Q: What are the starting sequences, and how does the design sit?

A: The target is an acyl carrier protein from Actinomycetota: MALSQADVLAGIKEIVEEVAGIPAASIELDKNFTEDLEVDSLSMVEVVVACEERFGVKIPDEKVTELATVGDAVNFIVNAAA

The starting minibinder is: SRSTREALAELRREHRNIARGVLRAAGLADDDLDEEEEDELIEKVSRDPKYMAPIFIAHREFLRRKLAQ

Here is the predicted structure of the unmutated complex.
Amino acid sequence: MALSQADVLAGIKEIVEEVAGIPAASIELDKNFTEDLEVDSLSMVEVVVACEERFGVKIPDEKVTELATVGDAVNFIVNAAA
Amino acid sequence: SRSTREALAELRREHRNIARGVLRAAGLADDDLDEEEEDELIEKVSRDPKYMAPIFIAHREFLRRKLAQ
């Protein structure tokens, strides 16, 4: 069963809002996790763990350091879940 | 899972110590800083893309070790 970009984005918004306290409305595809959303390392670990559990994917450490924007994360998760 | 929740709780308690170790190994935090200065540095670099990656990796390694116990 394939996940859509919309489903993954909605899930990421919920997770990031819960973990980091960032309003879901502020979380858009072009936002950079560190520069725009100011997510720190601890919060990012929690977000990654939550995403792996929610979407049934594994995200390698080196891949996480390459995912700069929300859109990068959405695209990776959609492709990993396919 | 219950053990993932427990490991994350341990990470939350230790995350500053873990970050401090990374900064000392990189030569960014040495013995000359007082505790307040070091805490401010850790806060600043935890969101800096240049240093966030090694701190993130150290946090993930800590979590993996706790889950293996």

All structures and all gains, losses and ties described here are computed estimates, not measurements. The binder's third helix lies across the target's S41, M44, V45 and V64 and reaches the acidic E52 and D61. Its first helix meets the target's L42, V45, E46 and V49, and its second sits by the target's E38, D40 and S41. Each mutation is made in the binder, and each variant is compared with the best design so far.

Q: In which direction does H59Q push predicted binding?

A: Upward. In helix 3, the histidine hydrogen-bonds to the target's S41 and rests against L42. Glutamine keeps the S41 bond and adds one to the L42 backbone, although the binder's F56 loses its backbone bond to S41. The flexible amide probably suits these polar partners better than a rigid ring. H59Q is carried forward.

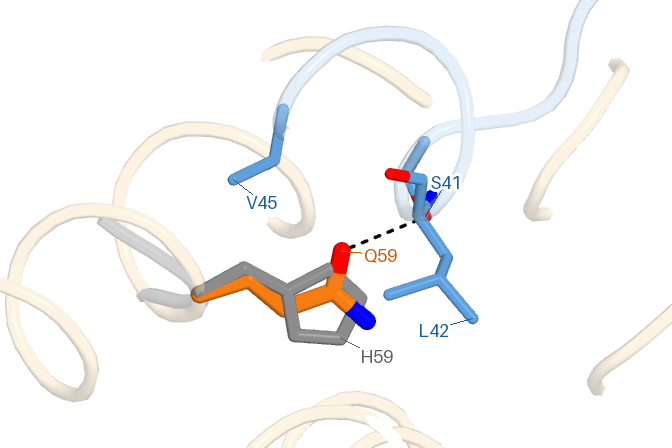
H59Q beside the target's S41, L42 and V45, with the old side chain gray, the new one orange and target residues blue. In every panel, a dashed line is a polar contact in that particular model; the text counts only contacts that most of the models share.

Q: Would M52F be considered an affinity-maturing change?

A: No, predicted affinity stays flat. Both side chains lie against the target's T34, D40, S41 and M44, so the ring finds no new partner for this part of helix 3. Methionine stays.

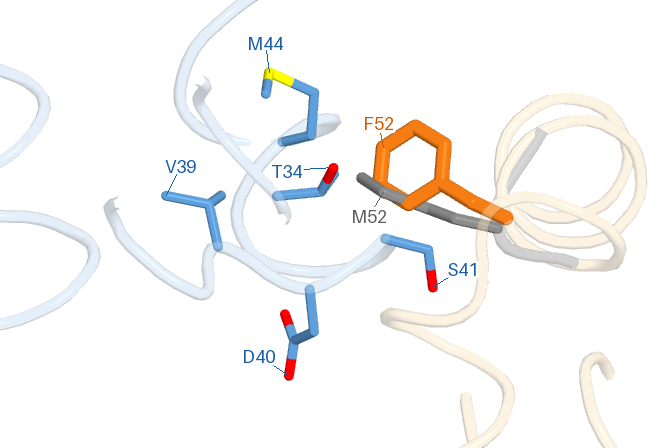
M52F with the target's T34, D40, S41 and M44.

Q: Is L8I a neutral change as far as binding goes?

A: Yes, it is modelled as neutral. Leucine in helix 1 only grazes the target's E46, and isoleucine sits more fully against it. Meanwhile the binder's R60 loses its packing on the target's V45 and D61. Leucine is retained.

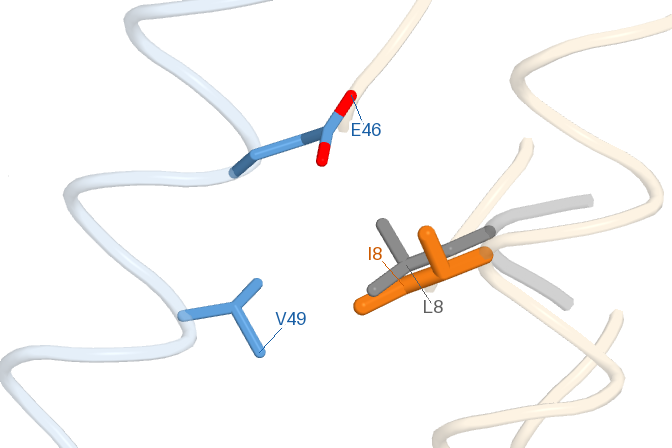
L8I near the target's E46 and V49.

Q: Is binding diminished in the L63F variant?

A: No, it is predicted to be enhanced. Leucine in helix 3 hardly reaches the target's V45 and V49, whereas phenylalanine settles onto V49, plausibly covering more nonpolar surface. The binder's T4 also gains a hydrogen bond to the target's E53, while the binder's F56 and R60 give up some packing. L63F joins H59Q.

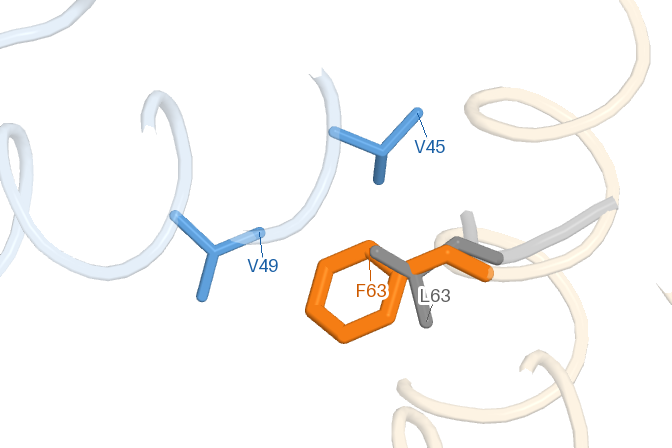
L63F with the target's V45 and V49.

Q: Which way does I55L move binding?

A: Nowhere, in the predictions. Isoleucine in helix 3 rests on the target's S41, and leucine only brushes it. Other contacts shift both ways: the binder's R60 regains the target's V45, for example, while the binder's M52 loses the target's M44. Isoleucine stays.

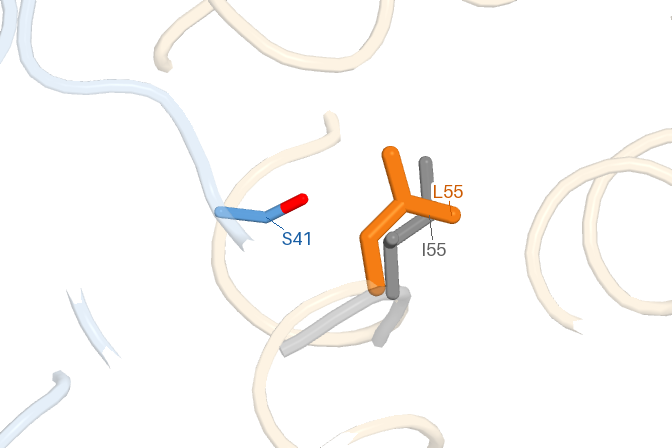
I55L beside the target's S41.

Q: Does R64I count as affinity maturation?

A: No, it erodes predicted affinity. This helix 3 arginine forms a salt bridge with the target's D61, and isoleucine, shorter and uncharged, makes no lasting contact. The binder's R60 gains packing against that aspartate, apparently too little to replace the charge pair. Arginine is kept.

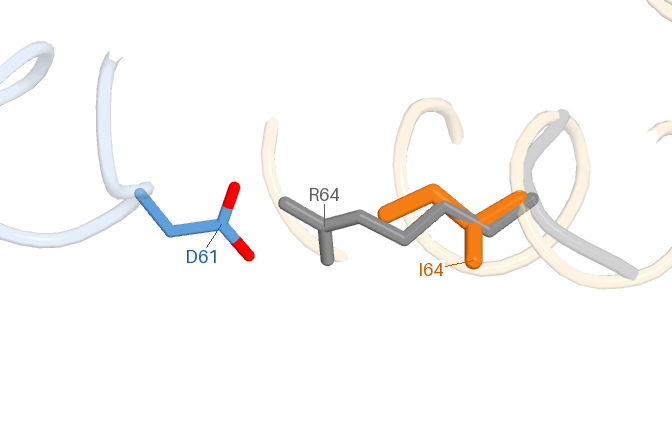
R64I with the target's D61.

Q: Is F56D neutral for binding?

A: No, it is predicted to be severely detrimental. Phenylalanine, in the middle of helix 3, nestles among the target's M44, V45, V48 and V64. With aspartate, the binder cannot be placed reliably, so its new contacts are unknown. The likely cause is replacing a large nonpolar anchor with a negative charge, in a hydrophobic patch on an acidic protein. Phenylalanine stays.

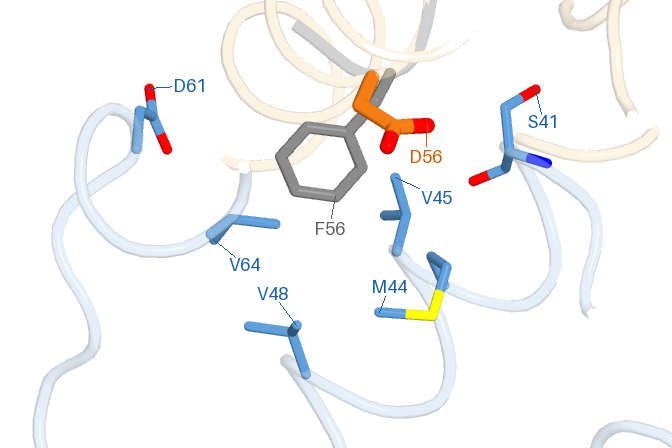
F56D with the target's M44, V45, V48 and V64.

Q: Is binding diminished with F56Y?

A: No, predicted binding is about level. Tyrosine covers the same hydrophobic patch and also touches the target's D61, while the binder's R60 loses its salt bridge to that aspartate and its hydrogen bond to the target's I59 backbone. Preserving the aromatic ring seems to be what matters. Phenylalanine is retained.

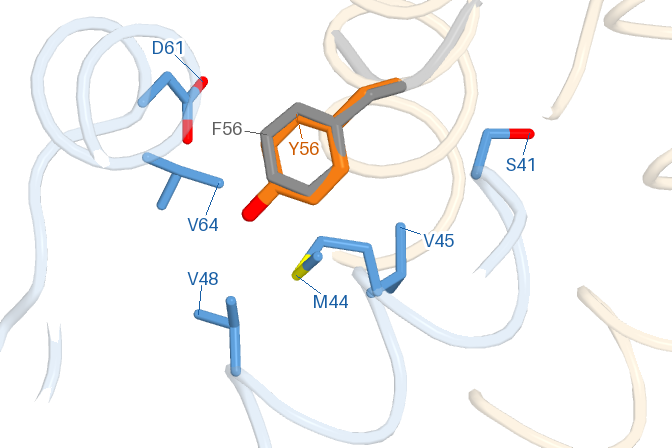
F56Y with the target's M44, V45, V48, D61 and V64.

Q: In which direction does R47L push binding?

A: Neither; computed binding stays put. Arginine in helix 2 lies against the target's E38 and D40 without forming a salt bridge, and leucine touches the same residues. Being near acids apparently does not make a positive charge valuable in itself. Arginine remains.

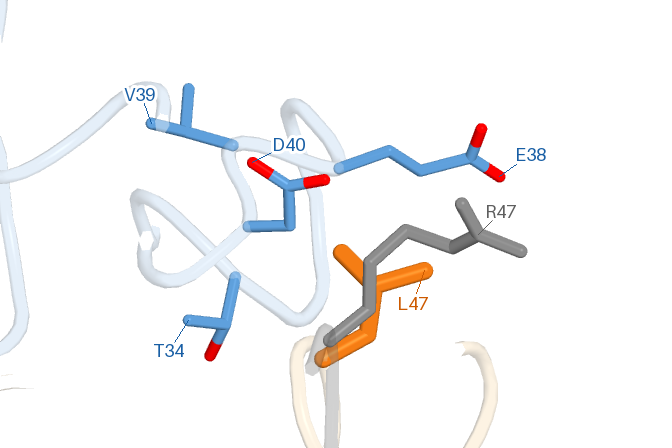
R47L near the target's E38 and D40.

Q: Would Q59L mature affinity?

A: No, modelled affinity falls. Leucine packs against the target's S41, L42 and V45, but its side chain cannot make glutamine's hydrogen bonds to S41 and the L42 backbone. The binder's S46 gains a backbone bond to the target's S41, yet the site appears to need a polar partner at 59. Glutamine stays.

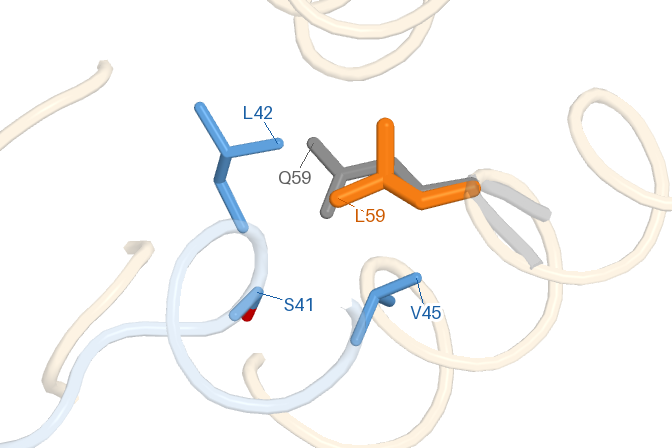
Q59L with the target's S41, L42 and V45.

Q: As far as binding goes, is S46K neutral?

A: Yes, by prediction. This helix 2 residue bonds backbone to backbone with the target's S41. Lysine preserves that and adds packing and a salt bridge with the target's D40. The pairing may gain little because both charges must give up water and the lysine must lose flexibility. Serine is kept.

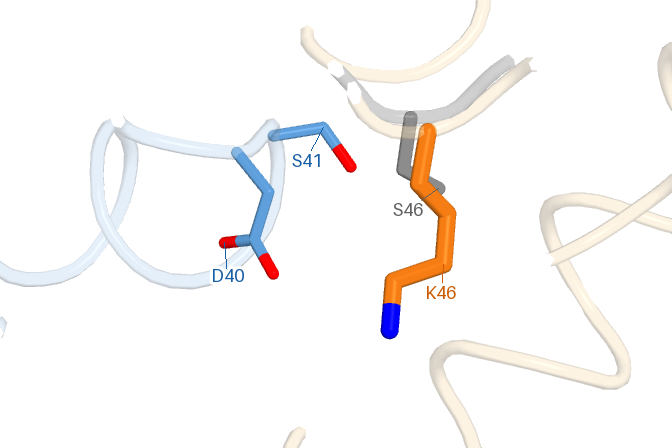
S46K with the target's D40 and S41.

Q: Does the A53P variant show diminished binding?

A: No, binding is predicted to improve. Alanine and proline both rest on the target's T65, and the binder's I57 now reaches it too. The binder's L8 loses the target's V49, and its M52 loses the target's T34 and M44. These contacts do not clearly explain the gain; proline may stiffen this early part of helix 3 in a useful shape. A53P is carried forward with H59Q and L63F.

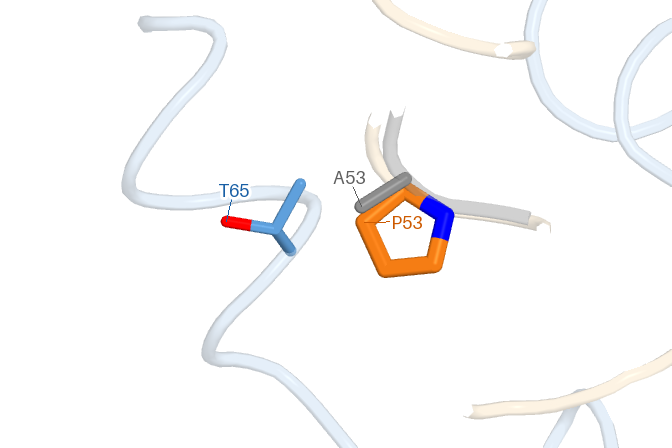
A53P beside the target's T65.

Q: Where does F63L take predicted binding?

A: Downward. Restoring leucine trades firm packing on the target's V49 for glancing contact with V45 and V49. The binder's F56 and R60 regain packing on the target's D61, without making up the loss. This supports the idea that the ring's reach matters here, and phenylalanine stays.

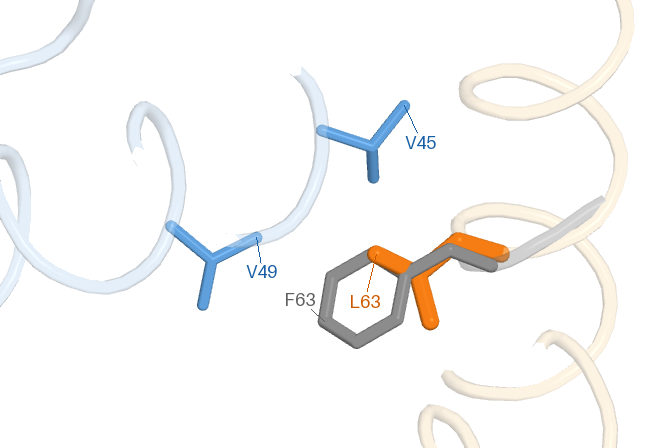
F63L with the target's V45 and V49.

Q: Would S46P be an affinity-maturing change?

A: No, it lowers computed affinity. The backbone bond to the target's S41 survives, and the binder's L8 and M52 even regain some packing, so the contacts do not account for the drop. Since lysine is tolerated here, proline's constrained backbone may be distorting helix 2. Serine remains.

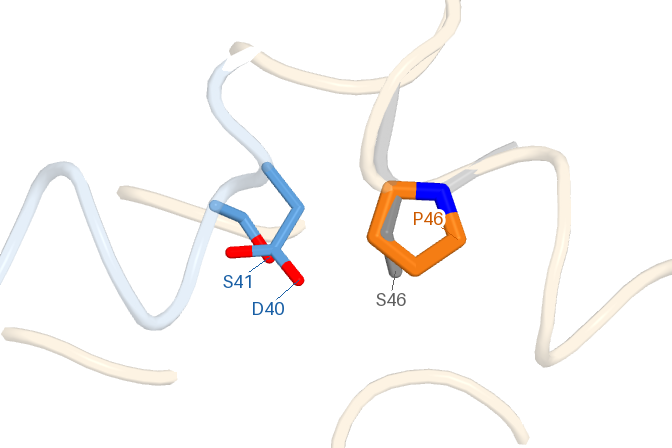
S46P near the target's D40 and S41.

Q: Is R64A a neutral change?

A: No, it is expected to be detrimental. Like isoleucine, alanine gives up the salt bridge to the target's D61 and makes no stable contact, despite extra packing by the binder's R60. The same result from a small and a bulky replacement points to the missing charge pair. Arginine stays.

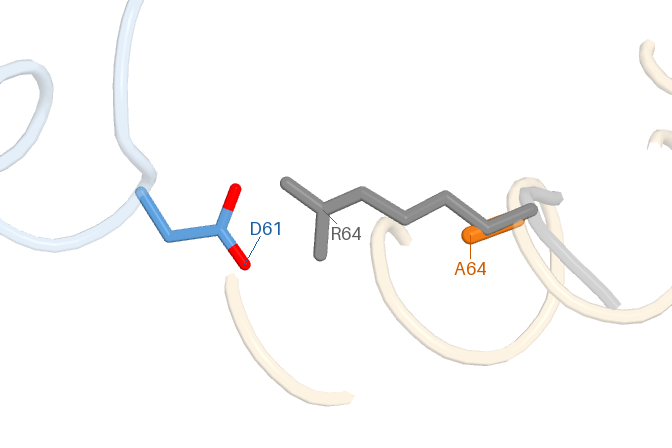
R64A with the target's D61.

Q: Is binding diminished in the Q59A variant?

A: Yes, the predictions show it diminished. Alanine loses the hydrogen bonds to the target's S41 and L42 backbone and only skims V45. The binder's H15 picks up a bond to the target's S41, but that does not compensate. Histidine, leucine and alanine all lack glutamine's bond to the target's L42 backbone, which may be what sets it apart. Glutamine is kept.

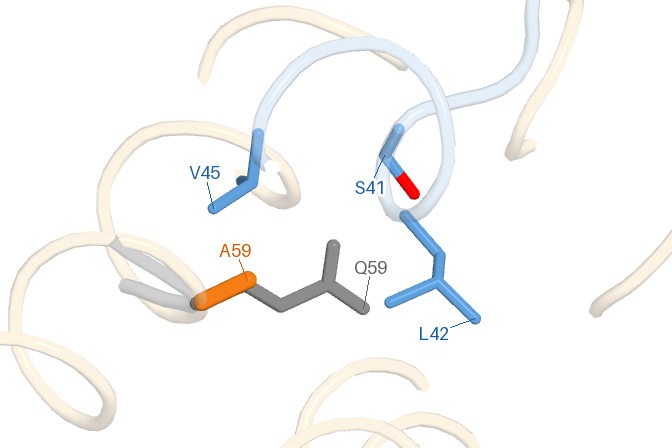
Q59A with the target's S41, L42 and V45.

Q: In which direction does F62W push binding?

A: Nowhere; predicted binding holds steady. Although this position is in helix 3, neither ring makes a consistent contact with the target, so the extra bulk has nothing there to engage. The binder's L8 regains the target's V49 without evident benefit. Phenylalanine stays.

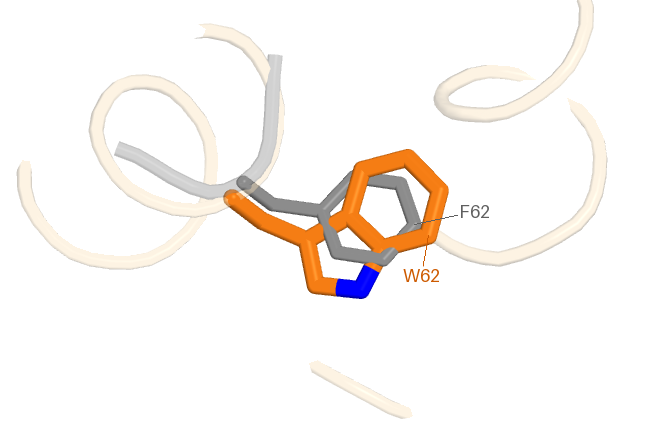
F62W, with no target residue close enough to be drawn.

Q: Which design is best overall?

A: The one carrying H59Q, L63F and A53P. Its interface is modelled with confidence, and it is predicted to bind far better than the start.

Its sequence is: SRSTREALAELRREHRNIARGVLRAAGLADDDLDEEEEDELIEKVSRDPKYMPPIFIAQREFFRRKLAQ

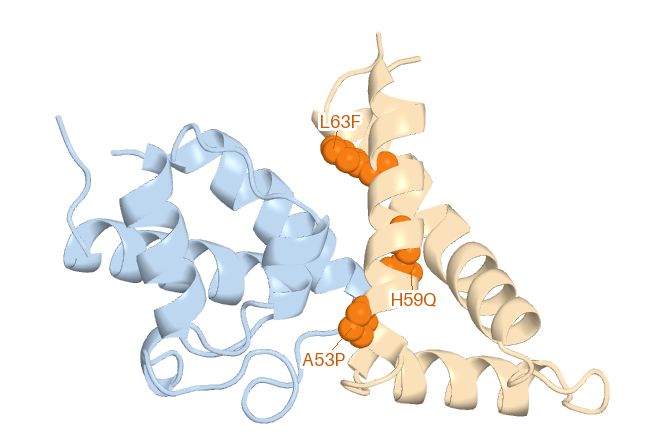
The final complex, with the target pale blue, the binder pale orange and the side chains that differ from the start as orange spheres.

Q: What does this target want from a binder?

A: The predictions favor an interface carried mainly by helix 3. They call for an aromatic ring at binder position 56, phenylalanine or tyrosine, among the target's M44, V45, V48 and V64, and a phenylalanine at 63 to reach the target's V49. They favor glutamine at 59, bonding to the target's S41 and L42 backbone, arginine at 64 to pair with the target's D61, and proline over alanine at 53, beside the target's T65. The binder's R12 and R60 also form salt bridges, and its L11 and H15 add packing, though none of these is tested by mutation.

The predictions argue against aspartate at 56 above all, and also against nonpolar replacements at 59 or 64, leucine at 63 and proline at 46. The substitutions at 8, 47, 52, 55 and 62 make little difference, as does lysine at 46, so an added contact or charge is not necessarily a gain.